Redesigning a minibinder for mobile mystery protein B

The target was mobile mystery protein B from Enterobacterales, or possibly one domain of it: MFNKTWEWAGHLRQKEVNIGNTPPHMISTQVRNILDNVRFWVENETFPVDEICLRLHRDIVWVHPFPNGNGRHSRIFCDALRVVLGSGFFTWGNAGNDLVSPDQHRKAYIDALRDADRGQYARLIIFATLS

The starting binder had 66 residues: SSRKKLVLKLFKEMYELYKDSVDEYRKDSSYDDDDDDDDDDYIVRILANVFIEIKSFLLDLLKLLQ

Predicted structure:
């Protein structure tokens, strides 16, 4: 069953986010490279835990390993990593903010993800940790 | 152990999402005139490998950090 708290994000579209054109035969290799990078960052404390998790999220979105649902997959993988690293689920800007519409939540997420594509994770961290 | 229980719950959710992705792919690929059963099996194997790789990675990290 899908987690209903993520329905606001909808589908990620190529026109909204940066999606690489990873050919099917390279997907396994690219996923391994992503996971190797995460392992390196955890072992060396290269980034704060929340940034490591959101770098995994962005990298999976870019590789686009699934035909559909990559936004949902990448969020679940991200939350699972955060739990493994000793924390809990991100809020993803959703459950704690009754004052914004679903469209505003989606726009904030997409804007933050575009910043992350340029290496700037501050907005994505703020969005994902909003209570 | 409560962290392990939460991780196992997330693996169940990840597995359900993986199944949905395979189902959606099979619907889309049945429309393609040049579609081949061998090609469908190949893509489904790639998806299964991605899920297995991430699951194994998370379990390895969990063990290492305990």
């Amino acid at each position: 069953m899908f987690n209903k708290t993520w329905e606001w994000a909808g589908h990620l579209r190529q026109k909204e986010v940066n999606i690489g054109n990873t050919p099917p035969h390279m997907i396994s290799t690219q996923v391994r490279n992503i996971l190797d990078n995460v392992r390196f960052w955890v072992e060396n404390e290269t980034f704060p835990v929340d940034e490591i998790c959101l770098r995994l999220h962005r990298d999976i979105v870019w590789v686009h390993p699934f035909p559909n649902g990559n936004g949902r997959h990448s969020r679940i993988f991200c939350d699972a990593l955060r739990v493994v690293l000793g924390s809990g689920f991100f809020t993803w800007g959703n459950a704690g903010n009754d004052l914004v519409s679903p469209d505003q939540h989606r726009k904030a997420y997409i804007d933050a993800l575009r910043d992350a594509d340029r290496g700037q994770y501050a907005r994505l961290i703020i969005f994902a940790t909003l209570s | 152990s409560s962290r392990k229980k939460l991780v196992l719950k997330l693996f169940k959710e990840m597995y359900e999402l993986y199944k949905d992705s395979v189902d959606e792919y099979r619907k889309d690929s049945s429309y393609d005139d040049d579609d081949d059963d061998d090609d469908d099996d190949y893509i489904v194997r790639i998806l299964a490998n991605v899920f297995i790789e991430i699951k194994s990675f998370l379990l390895d990290l969990l063990k290492l950090l305990q």

All structures and binding effects here were computed and would need testing in the lab.

The first mutant combined Y18F, in the binder's first helix, with L62F, in its second. Y18 had grazed target H73, and L62 had rested on target V84. Predicted binding was stronger, and this became the reference, the design to build on. F18 brushed target F66 and H73, while F62 stayed on V84. Both edits could suit a greasy surface, though this mutant could not separate their effects.

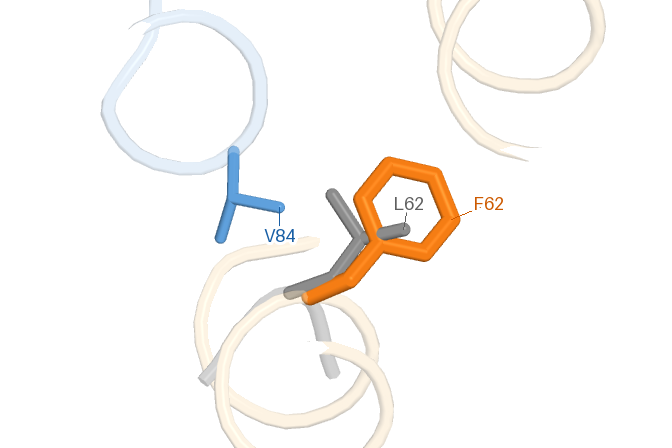
L62F beside target V84, with the old side chain gray, the new one orange and the target blue. Here and below, any dashes link polar atoms that lie close in one sampled model; only those that persist from model to model count as bonds in the text.

Next came M14H and Y42W. In the first helix, M14 had lain against target I76 and F77; in the second, Y42 had skimmed target P24 and H25. Predicted binding was much weaker. H14 kept those partners and hydrogen-bonded to target H73, and W42 met target T5 and P24. A polar ring may suit the hydrophobic patch less than methionine, or the bulky tryptophan may have interfered.

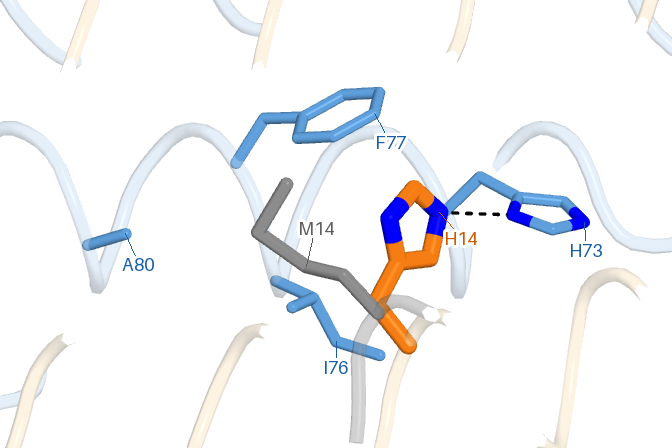
M14H with target H73, I76, F77 and A80.

L10G, E13M and F57D were tried together. L10 had covered target A80, V83 and F89, E13 had grazed target I76, and F57, on the second helix, had leaned on target L35, V38 and R39. Predicted binding fell sharply, and no reliable bound arrangement emerged. Losing hydrophobic side chains from both helices was a likely cause, and glycine also tends to destabilize a helix.

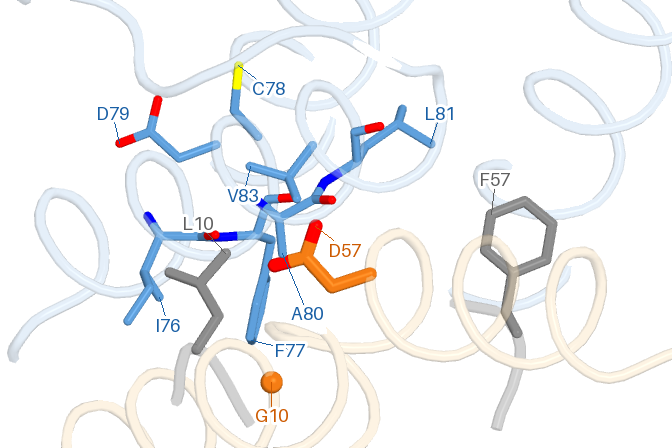
L10G and F57D laid onto the reference's pose, with target residues including I76, A80 and V83.

Another mutant paired D39N with L58R in the second helix. D39 had no lasting partner, whereas L58 had nestled against target A80 and L81. Predicted binding was far weaker, with no dependable placement of the binder. Burying arginine's charge among nonpolar residues seemed the likelier problem.

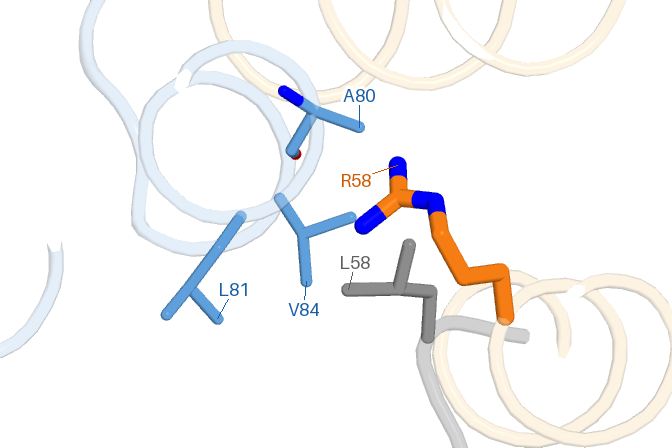
L58R laid onto the reference's pose, with target A80, L81 and V84.

D40N removed a charge from a second-helix position that had no steady hold on the target. Predicted binding was essentially unchanged, and the reference stayed. N40 found no partner either, suggesting that this charge mattered little.

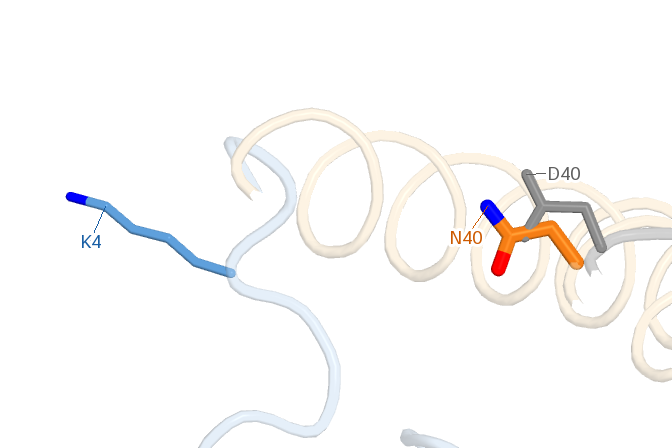
D40N with target K4.

S21T altered a first-helix serine that had hydrogen-bonded to N68 in a target loop. Predicted binding grew stronger, making this the new reference. T21 lost the hydrogen bonding in this model but settled against F66 and P67 of the same loop. Threonine's extra methyl group probably gave those rings more surface to pack against.

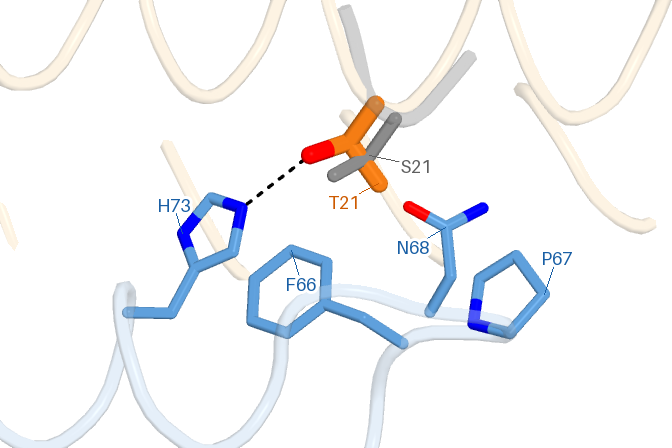
S21T with target F66, P67, N68 and H73.

F57Y added a hydroxyl to the ring lying against target L35, V38 and R39. Predicted binding weakened. Y57 had the same neighbors, so the contacts did not explain the loss, though the hydroxyl may have been costly to bury.

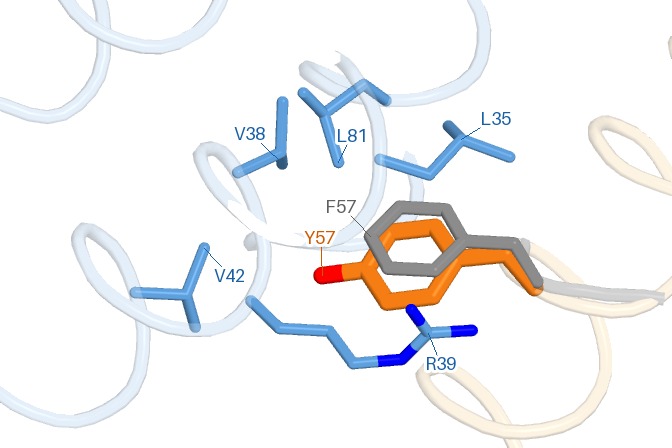
F57Y with target L35, V38, R39, V42 and L81.

L17F, V50L and L61V resized hydrophobic residues on both helices. L17 had touched target R72 and H73, V50 target V31, P65 and F66, and L61 target V42 and V84. The mutant's predicted binding was weaker. F17 additionally reached I76 and L50 kept the same partners, but V61 lost V42, and binder I54 slipped off target L35. The new sizes perhaps disturbed a close fit, with no single edit clearly responsible.

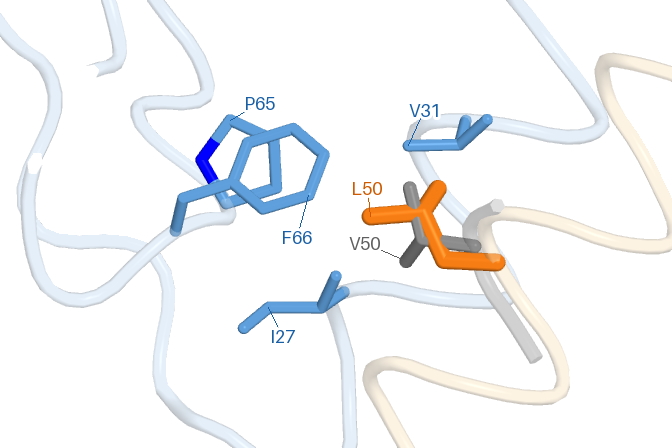
V50L with target I27, V31, P65 and F66.

I43R placed a charge in the second helix, where isoleucine had rested on target P24. Predicted binding held about level, and the edit was not kept. R43 only brushed P24, so that packing apparently contributed little.

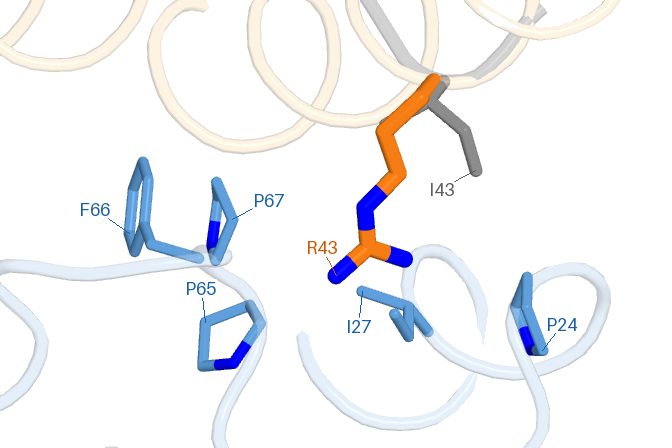
I43R with target P24, I27, P65, F66 and P67.

F62L returned the residue lying on target V84 to leucine. Predicted binding was weaker. L62 still touched V84, but binder R3 no longer packed against target G86. This isolated edit supported phenylalanine at 62, perhaps because the larger ring filled this end of the interface better.

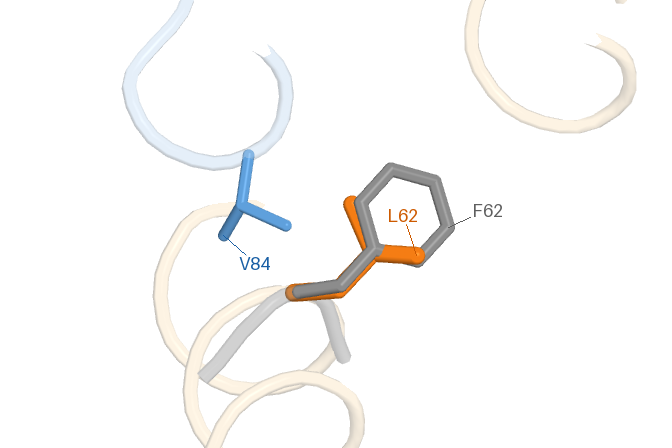
F62L beside target V84.

E24D shortened a first-helix side chain that had only skimmed target N68. Predicted binding hardly moved, leaving the reference in place. D24 made the same faint contact, which suggested that length was unimportant here.

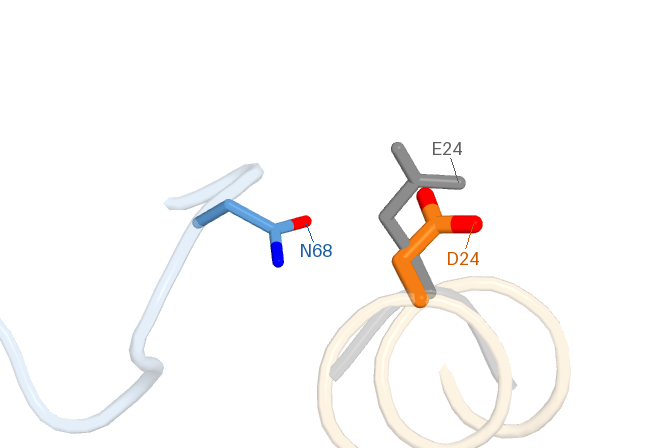
E24D beside target N68.

R3D and E53N changed a charged residue on each helix. R3 had hydrogen-bonded to the backbone of target V83 and G86, and E53 had formed a salt bridge with target R32. Predicted binding came out weaker. D3 merely grazed V83, and N53 grazed R32 and L35. Either loss could have mattered: aspartate cannot donate hydrogen bonds to backbone carbonyls, and neutral asparagine cannot form a salt bridge.

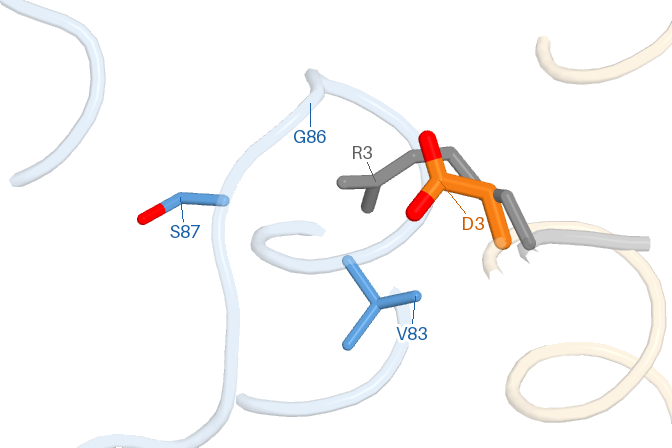
R3D with target V83, G86 and S87.

E13M, T21N and Y25W all lay in the first helix. E13 had brushed target I76, T21 had sat against target F66 and P67, and Y25 against P67. Predicted binding dropped steeply. M13 and W25 kept the old contacts, while N21 retained F66 but traded P67 for a hydrogen bond to the N68 backbone. Binder L58 also lost target A80. A poorer fit against the loop was plausible, though the contacts hardly accounted for so large a drop.

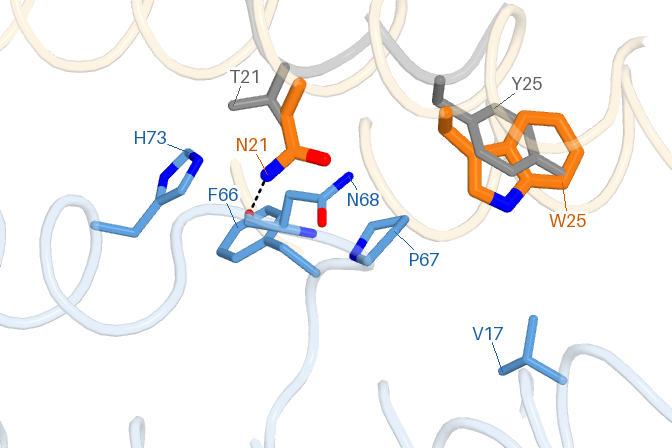
T21N and Y25W with target V17, F66, P67, N68 and H73.

L6R and Y25R put arginines toward both ends of the first helix. L6 had packed against target V83 and F89, and Y25 against target P67. The result was much weaker predicted binding. R6 only skimmed target V83, S87 and G88, R25 had no stable partner, and binder T21 lost target F66. Flexible, charged side chains were probably poor substitutes on these nonpolar surfaces.

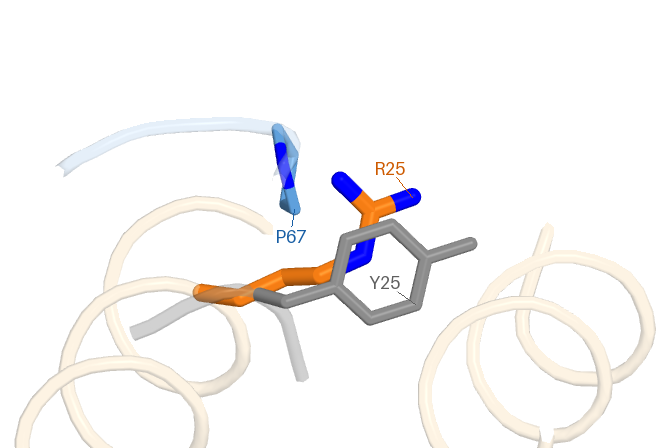
Y25R beside target P67.

R3Q, E24Q and L47A followed. R3 had bonded to the backbone of target V83 and G86, E24 had grazed target N68, and L47, in the second helix, had lain on target F66 and P67. Predicted binding was stronger, and this mutant took over as the reference. Q3 hydrogen-bonded to the backbone of V83 and V84, Q24 still grazed N68, and A47 kept only F66. Nearby, binder F18 packed against F66, I43 moved from target P24 to P67, and F51 reached target F77, although T21 lost F66. The small alanine may have let its neighbors settle closer, but no edit was tested alone.

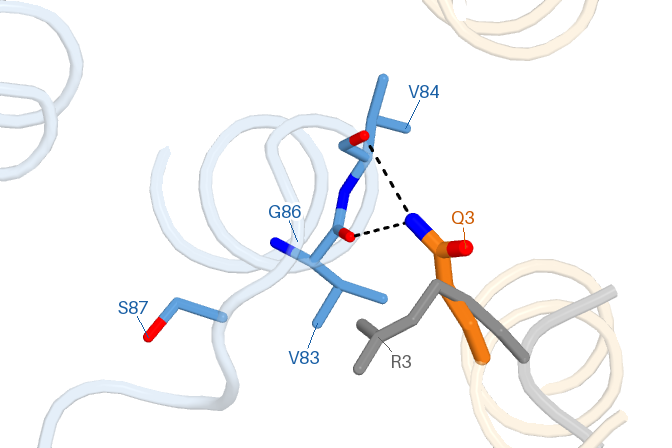
R3Q with target V83, V84, G86 and S87.

Y25F and I43R changed residues that both rested on target P67. Predicted binding stayed about the same, and neither edit was kept. F25 remained on P67, while R43 lightly touched target H64 through P67. The tyrosine hydroxyl appeared dispensable, and position 43 again seemed tolerant.

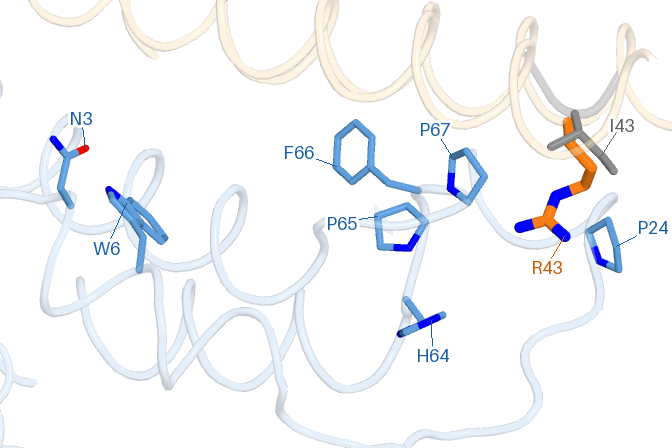
I43R with target residues including H64, P65, F66 and P67.

The best design carried R3Q, Y18F, S21T, E24Q, L47A and L62F, and had a confidently modelled interface and far stronger predicted binding than the start: SSQKKLVLKLFKEMYELFKDTVDQYRKDSSYDDDDDDDDDDYIVRIAANVFIEIKSFLLDLFKLLQ

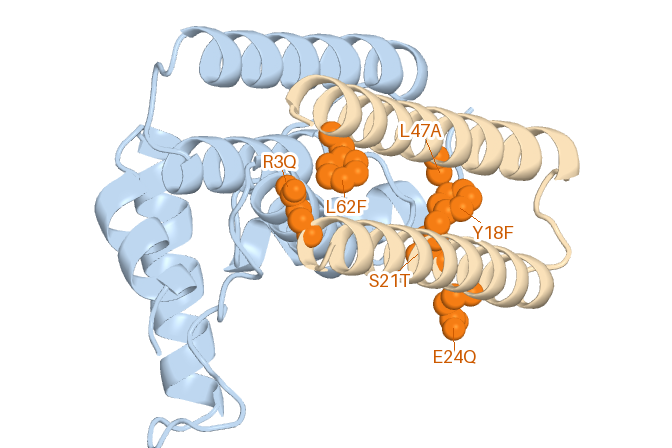
The whole final complex, with the target pale blue, the binder pale orange and the changed side chains as orange spheres.

For this target, the predictions favor a broad, closely fitted hydrophobic face. Binder L6, L10, M14, L58, L61 and F62 covered the target surface from I76 to F89, while V50, I54 and F57 met the helix bearing V31, L35 and V38. Phenylalanine did better than tyrosine at 57 and better than leucine at 62. Against the target's F66 to N68 loop, the favored arrangement had threonine at 21, aromatic rings at 18 and 25, and room for alanine at 47. The best design also kept a hydrogen-bond donor at 3 and an acid at 53 facing target R32, while binder positions 24, 40 and 43 tolerated the changes tried.

The predictions argue against charges at 6, 57 or 58, glycine at 10 and histidine at 14, with the caution that each was tried only alongside other edits.